The binding site on this PDZ domain-containing protein from Strombidinopsis acuminata posed a problem of mixed chemistry. Hydrophobic side chains and exposed backbone lay among acidic and basic residues, so a binder had to cover greasy surface while accommodating polar groups of both signs. All structures and binding effects described here were inferred by computation rather than observed.

Target sequence: MGAACCAGEDGGGGAQLSELKAAPPEKIDYGQEAEQTSEYTMVIDFRLPDGSCQKSSFTRRPLGLDIDKKMPMTTMRVRDGSAGQAAGVEVGWVIEAIQGQSIEGMDFKDAYEVLKKASADLAEQSP

Starting design, a 74-residue minibinder and the first lead: NPYFDYLYFYLVNMLGMSDEVAEEIVERYRRRYGSVERVYDRLMEKRNRVDLGPVKRIDSPEEAERLIDRILAQ

Predicted structure:
């Protein structure tokens, strides 16, 4: 007999035991994660001019981001109709990480290569 | 030479070229001018003088050259 100790005719009149049932495992979720394999997403961590941070996700190109060619990699323009505009990127936002890889401490050439490679996997926007 | 990468990124992400068009354009302008850096620097100087409007996909080298030449003519 055993597990009934939690109720002890006290609390409330004896209906409590029902909640005790651990839900049986309805297992079989199929372990299929089709959605996780369907589309590439690039995540960029930005530092904003006010010092706060923002993660932005991109699934398509063109990004429409005019990036200054020096460290820190700063957004100089955002073009209408671009993925950057859709993500709300603004002038002055500085890239700090790309796909989780920090670019602090890299020189511009290396950081740009990370950005170029990550962006190359983005789907193209249809005409 | 990092200017190839700088120019390539601008062509794809600011001007809307496909990868194949951008690669061809970088090579054409490198051959034509002898210096990708010079082309890139002139583009950067002049890019603010023309209204590009919303970005549109560019799938042909001929269209791409017309756009670049319009910017460089400013």
């Amino acid at each position: 007999m055993g597990a009934a100790c939690c109720a002890g005719e006290d609390g409330g009149g004896g209906a409590q035991l029902s909640e005790l049932k651990a839900a049986p495992p309805e297992k079989i979720d199929y372990g299929q994660e089709a959605e996780q394999t369907s589309e590439y997403t690039m995540v960029i961590d930005f530092r904003l001019p006010d010092g706060s941070c923002q993660k932005s996700s991109f699934t398509r190109r063109p990004l429409g981001l005019d990036i200054d060619k020096k460290m820190p990699m700063t957004t100089m323009r955002v073009r209408d109709g671009s993925a950057g505009q859709a993500a709300g990127v603004e002038v002055g936002w500085v890239i700090e990480a790309i796909q989780g890889q920090s670019i602090e401490g890299m020189d511009f050439k290396d950081a740009y290569e990370v950005l170029k490679k990550a962006s190359a996997d983005l789907a193209e926007q249809s005409p | 030479n990092p200017y190839f990468d700088y120019l390539y990124f601008y062509l794809v992400n600011m001007l809307g070229m496909s990868d194949e068009v951008a690669e061809e354009i970088v090579e054409r302008y490198r051959r034509r001018y002898g210096s990708v850096e010079r082309v890139y620097d002139r583009l950067m100087e002049k890019r603010n003088r023309v209204d590009l409007g919303p970005v549109k996909r560019i799938d042909s080298p001929e269209e791409a050259e017309r756009l670049i030449d319009r910017i460089l003519a400013q």

Substitutions always refer to the binder. The first candidate, F9R, replaced a phenylalanine in helix 1 that packed against target Y112 and L115. With arginine introduced, binding was predicted to weaken sharply. No reliable complex emerged, probably because a charged group suited this hydrophobic patch poorly.

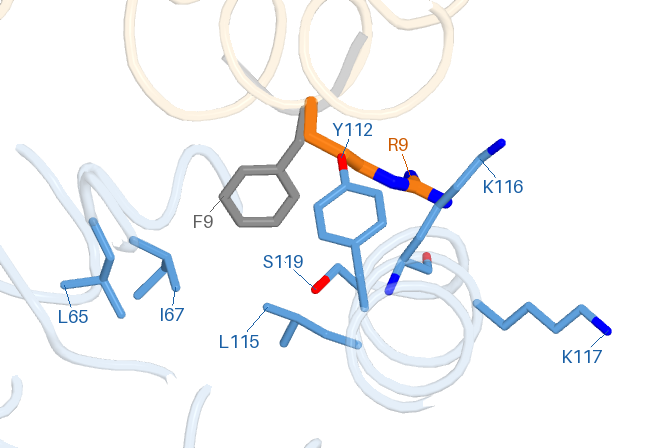
F9R laid onto the lead's pose near target Y112 and L115, with the old side chain gray, the new one orange and target residues blue. Here and below, any dashes link polar atoms that lie close in one sampled model; a bond that most other predictions lack is treated as absent in the text.

V55Y/D59V altered the binder's long loop, where V55 nestled against target P62, R79, G81 and S82, and D59 lay near the like-charged target E124. Versus the current lead, this was probably the weaker binder. Y55 kept the backbone hydrogen bond to target D80 but packed only on P62, while V59 made no lasting contact. The ring may have been too bulky, although neither substitution was tested alone.

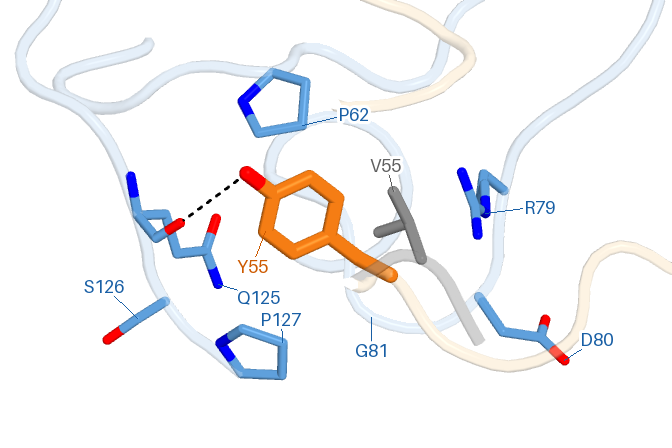
V55Y near target P62, R79, D80 and G81.

Y8H/F9Y changed Y8, which had no stable contact, and added a hydroxyl to the ring facing target Y112 and L115. In the model, the pair rendered the binder far less sticky. Its placement became uncertain. Burying the hydroxyl may have been costly, but H8 could also have contributed.

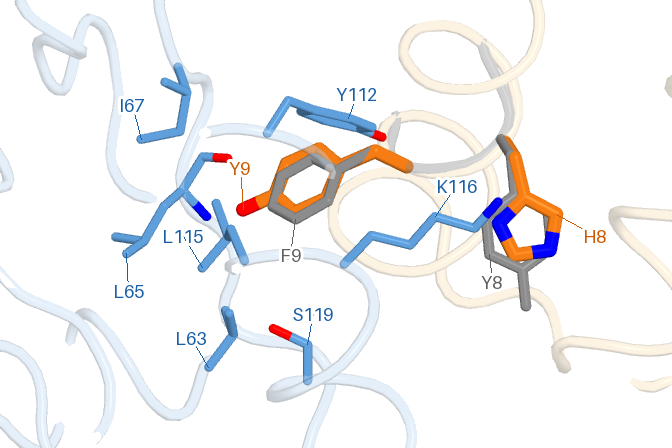
Y8H/F9Y laid onto the lead's pose near target L63, Y112 and L115.

D19E/Y40L lengthened a helix 2 residue salt-bridged to target R61 and close to E124, and replaced a helix 3 tyrosine that grazed target K69. With both introduced, predicted binding weakened. E19 kept the bridge and added packing on R61, while binder L40 and M44 packed on K69. These contacts did not explain the decline.

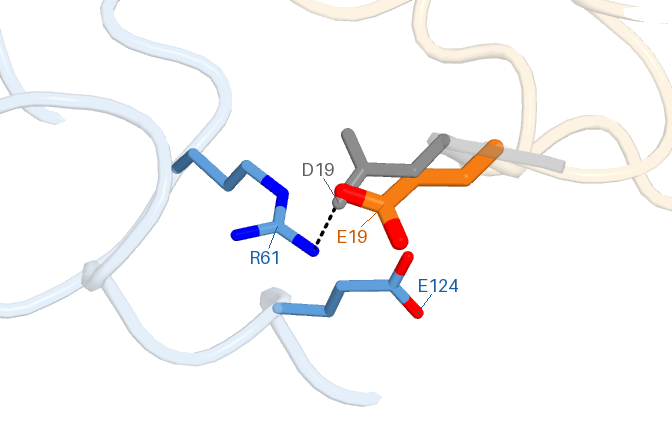
D19E near target R61 and E124.

L15R replaced a helix 1 leucine that only brushed target R79. Against the current lead, it was expected to be a much weaker binder. The model found no dependable arrangement, perhaps because the new positive charge faced the target's arginine.

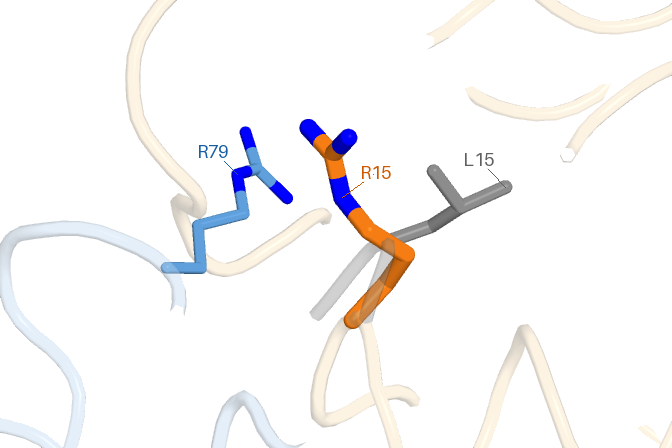
L15R laid onto the lead's pose beside target R79.

Y6F/S18G removed the hydroxyl from a helix 1 ring resting on target K69 and F108, and trimmed a loop serine at the fringe of target E124. The pair left computed stickiness about the same and was not kept. F6 packed as the tyrosine had, suggesting that the ring mattered more than its hydroxyl.

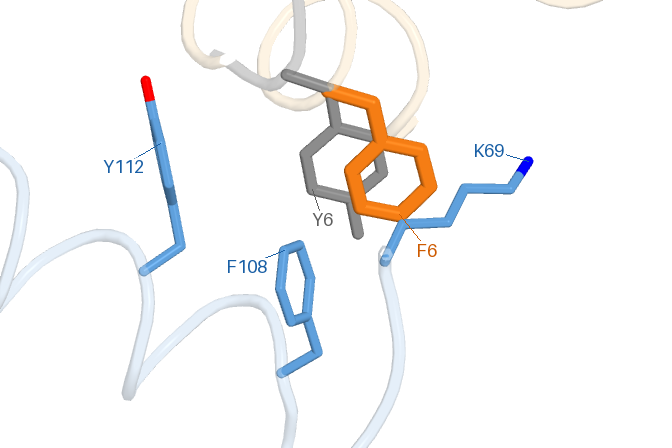
Y6F near target K69, F108 and Y112.

L52E changed a loop leucine that packed on target R79 and hydrogen-bonded to it through the backbone. With glutamate there, predicted binding stayed about level. E52 formed a salt bridge with target R77, but its R79 contacts and the hydrogen bond from binder N48 to R77 disappeared, apparently an even trade.

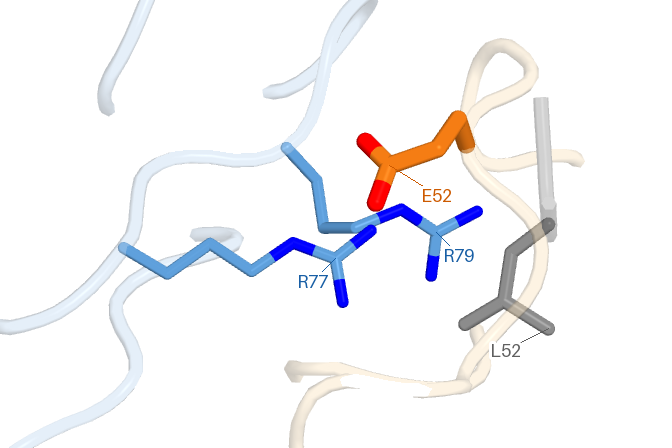
L52E near target R77 and R79.

Y6F/N13K revisited the ring on target K69 and F108 and replaced N13 in helix 1. That asparagine packed on target L63, hydrogen-bonded to its backbone, and made a backbone-to-backbone bond with G64. This was probably a far weaker binder than the current lead. No trustworthy complex formed, and since Y6F had been tolerated earlier, lysine was the likelier cause.

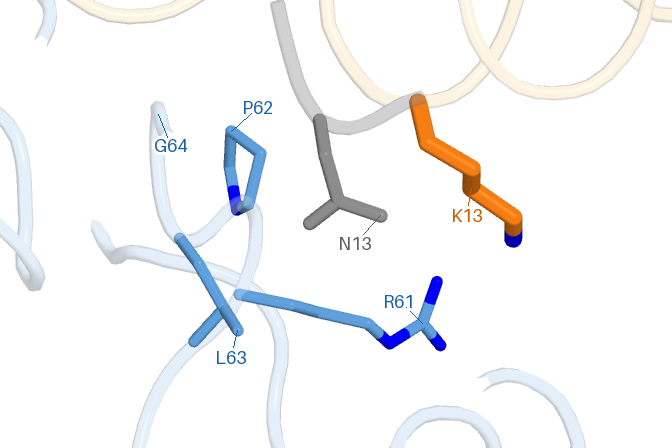
N13K near target R61, L63 and G64.

L52F put a ring in place of the leucine on target R79. It made the modelled binder no more or less sticky. F52 packed on target R77 and R79 but lacked the backbone hydrogen bond. Position 52 seemed permissive, and the starting design remained the lead.

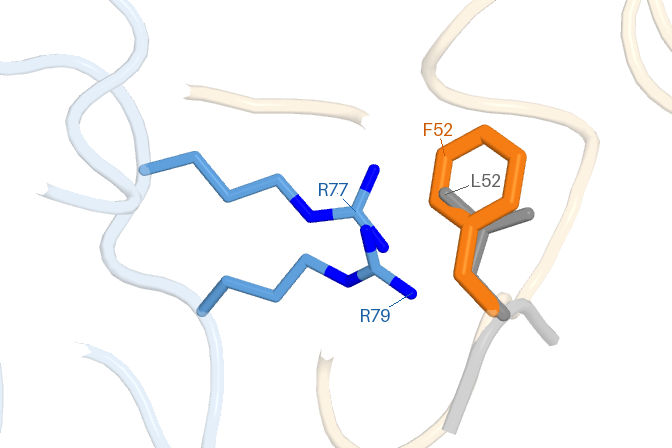
L52F near target R77 and R79.

R47F replaced a helix 3 arginine that formed a salt bridge with target D66 but also sat near the positive target R77. With this substitution, predicted binding improved, and the candidate became the current lead. F47 packed on R77, and binder Y40 gained a hydrogen bond to target K69. Exchanging repulsion for a ring against arginine apparently outweighed the lost bridge.

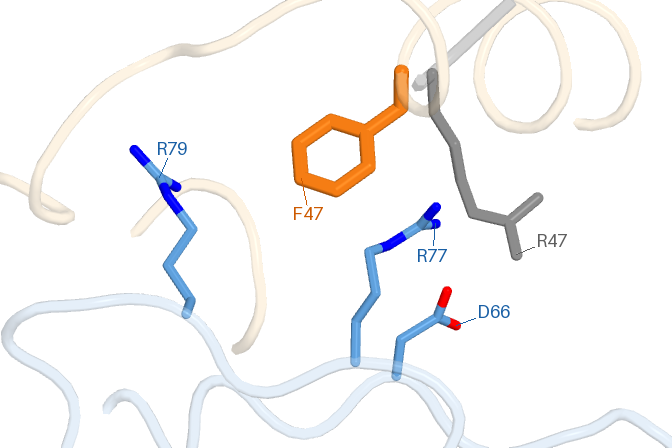
R47F near target D66, R77 and R79.

Y40E replaced the tyrosine now hydrogen-bonded to target K69. Versus the current lead, it was predicted to bind much more weakly. E40 did form a salt bridge with K69, but binder F47 and N48 lost their contacts with target R77. The new charge pair may have come at the cost of helix 3's wider fit.

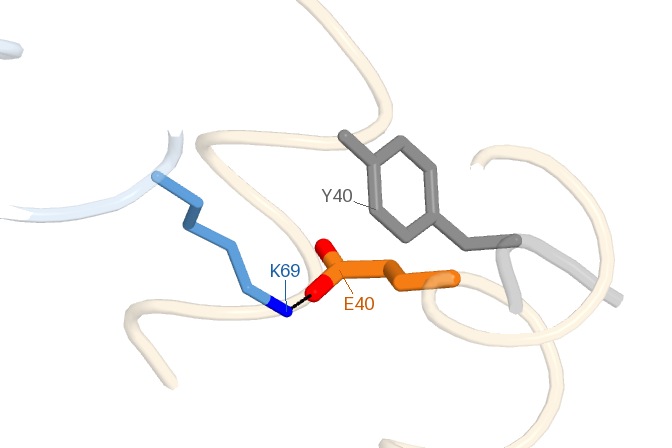
Y40E beside target K69.

M44R changed a helix 3 methionine with no persistent target contact. It rendered the modelled binder stickier and was carried forward. R44 formed a salt bridge with target D66, plausibly restoring the pairing given up at position 47 from a better location. Contacts with target K69 also shifted from binder Y6 and Y40 to Y3 and D41.

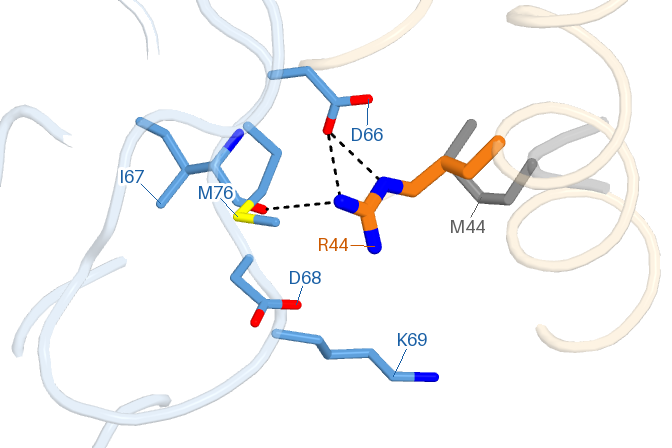
M44R near target D66, I67 and K69.

N13T/R44H altered both the asparagine on target L63 and G64 and the arginine paired with target D66. With the two introduced, computed binding weakened. T13 retained only the backbone bond to G64, and H44 offered D66 a hydrogen bond in place of a salt bridge. Either loss could have been responsible.

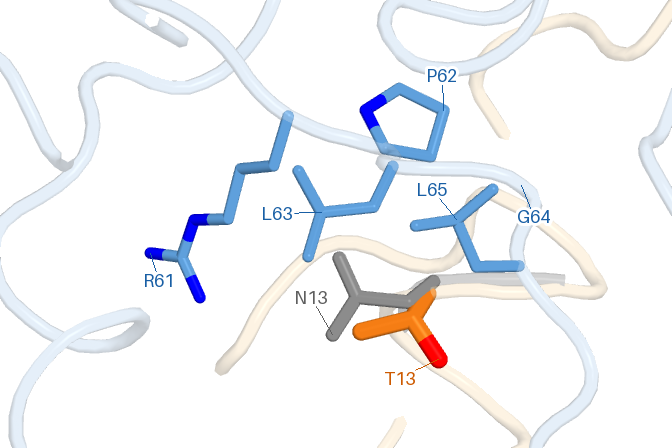
N13T near target L63, G64 and L65.

L11A/R30E changed residues in helices 1 and 2, neither in steady contact with the target. This was probably a stronger binder than the current lead, which it replaced. The new residues made no steady contacts either, but binder R44 gained packing on target D66 and a backbone hydrogen bond to R77. The benefit was presumably indirect, through helix packing or overall charge, and could not be assigned to either substitution.

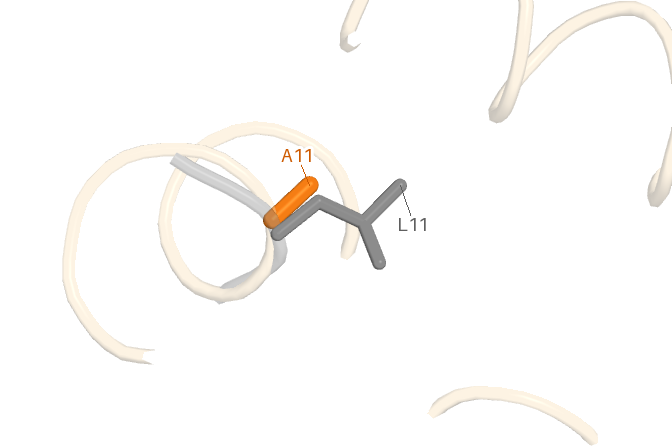
L11A, with no target residue close enough to be drawn.

N13R/F47I replaced the asparagine on target L63 and G64 and the ring now lying on target R77 and R79. The pair made the binder far less sticky in the model. R13 kept the G64 backbone bond but lost L63, I47 scarcely reached R77, and binder R44 lost its recent gains. Both substitutions plausibly hurt.

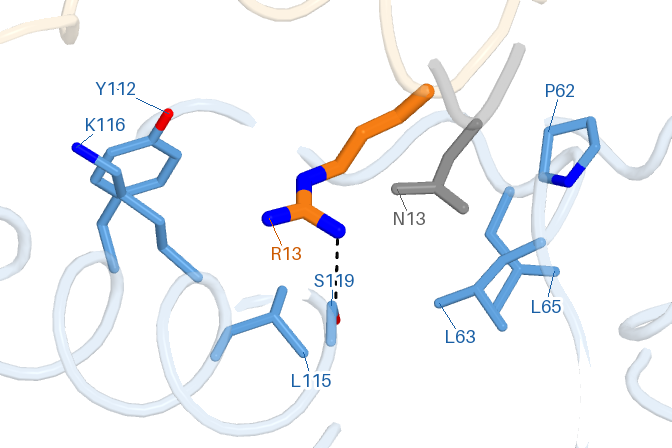
N13R near target P62, L63 and L65.

N13I changed only the asparagine whose side chain hydrogen-bonded to the target L63 backbone. With isoleucine introduced, binding was predicted to fall steeply. I13 still packed on L63 and made backbone bonds with L63 and G64, but its side chain could not hydrogen-bond. All the position 13 candidates were consistent with a need for a compact amide that reaches the target backbone.

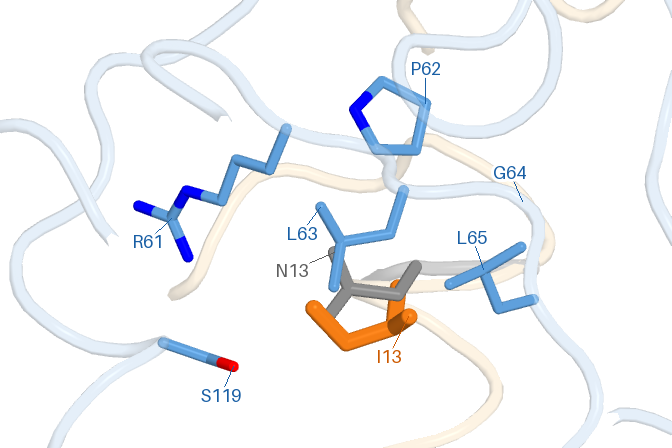
N13I near target P62, L63 and G64.

Y10N/M14S shrank two helix 1 residues: Y10 packed on target D66, while M14 spread across target G64, L65, D66, R77 and R79. Compared with the current lead, this was probably a much weaker binder. N10 hardly touched D66, and S14 kept only the backbone hydrogen bond to R79. Lost packing was the likely reason, with each substitution's share unknown.

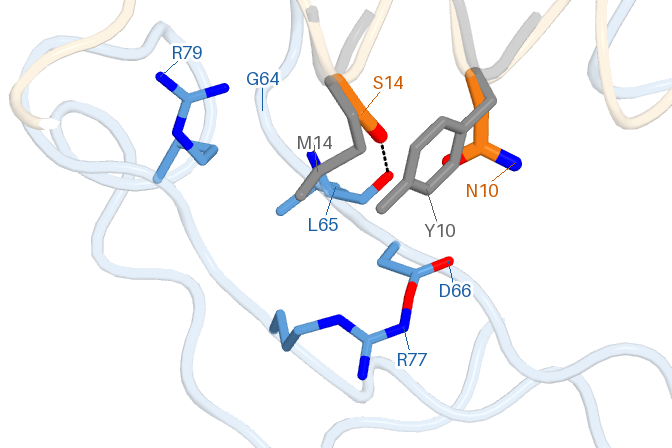
Y10N/M14S near target G64, L65, D66, R77 and R79.

F4D/Y8A removed two rings from helix 1. F4 had no lasting contact, and Y8 by now packed on target K116. The pair rendered the binder stickier in the prediction and became the current lead. Neither new residue held a target contact, though binder R57 gained a backbone hydrogen bond to target Q125. Added negative charge may have suited the target's basic residues, but the contacts gave no clear explanation.

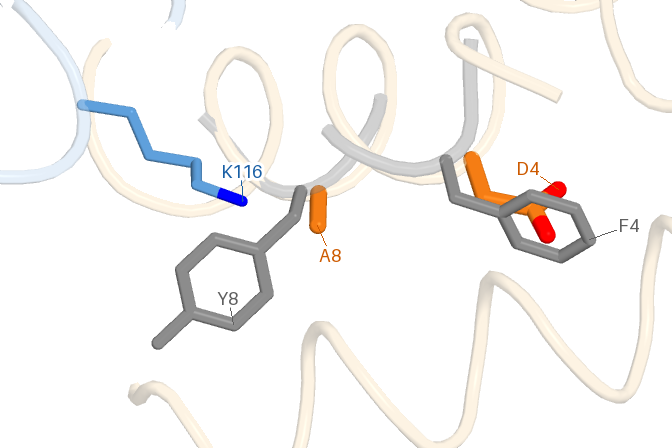
F4D/Y8A near target K116.

F9Y/V55S added hydroxyls at two packed positions: F9, now against target Y112, L115, K116 and S119, and V55, against target P62, R79, G81 and S82. With both introduced, predicted binding weakened greatly. The complex could no longer be placed with confidence. Both sites may have disfavored polar groups, though the pair did not separate their effects.

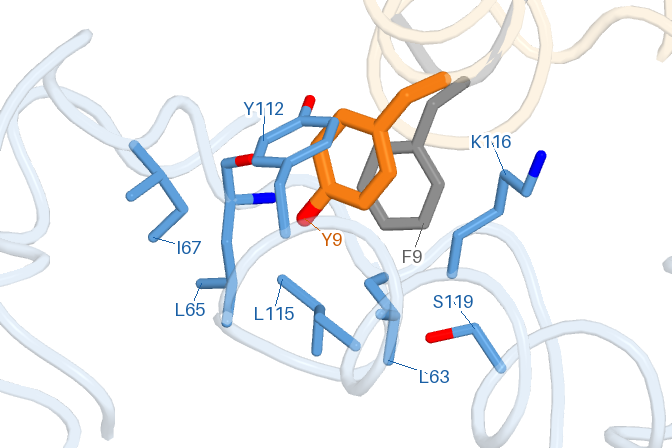
F9Y laid onto the lead's pose near target Y112, L115, K116 and S119.

The best design overall carried F4D/Y8A/L11A/R30E/M44R/R47F. It was predicted to bind far better than the starting design, with a confidently modelled interface.

Final sequence: NPYDDYLAFYAVNMLGMSDEVAEEIVERYERRYGSVERVYDRLREKFNRVDLGPVKRIDSPEEAERLIDRILAQ

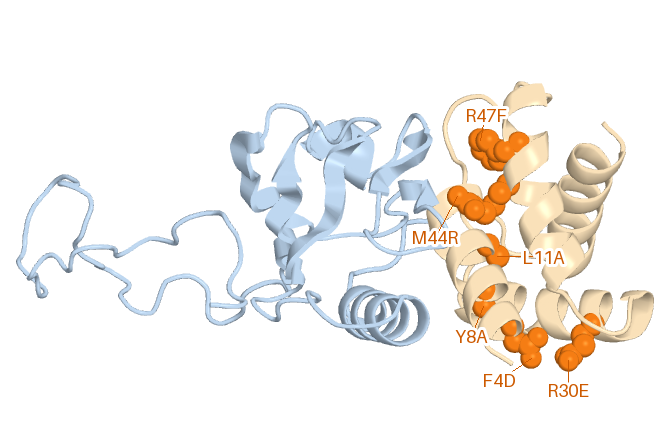
The final complex, with the target pale blue, the binder pale orange and side chains that differ from the start as orange spheres.

For this target, the predictions favored a binder anchored by helix 1: phenylalanine at position 9 against target Y112 and L115, asparagine at 13 bonding to the target L63 backbone, and large side chains at 10 and 14 around target D66. On helix 3, they favored arginine at 44 to pair with target D66 and an aromatic ring at 47 against target R77 and R79. In the loop, compact hydrophobic V55 appeared best retained, whereas position 52 accepted varied chemistry. Small or acidic residues at 4, 8, 11 and 30 were favored, though only tested in pairs.

The predictions argued against arginine at 9 or 15, glutamate at 40 and replacing N13, and less conclusively against tyrosine at 9 or a bulky or polar residue at 55. A new salt bridge was no guarantee of stronger predicted binding when neighboring contacts were lost.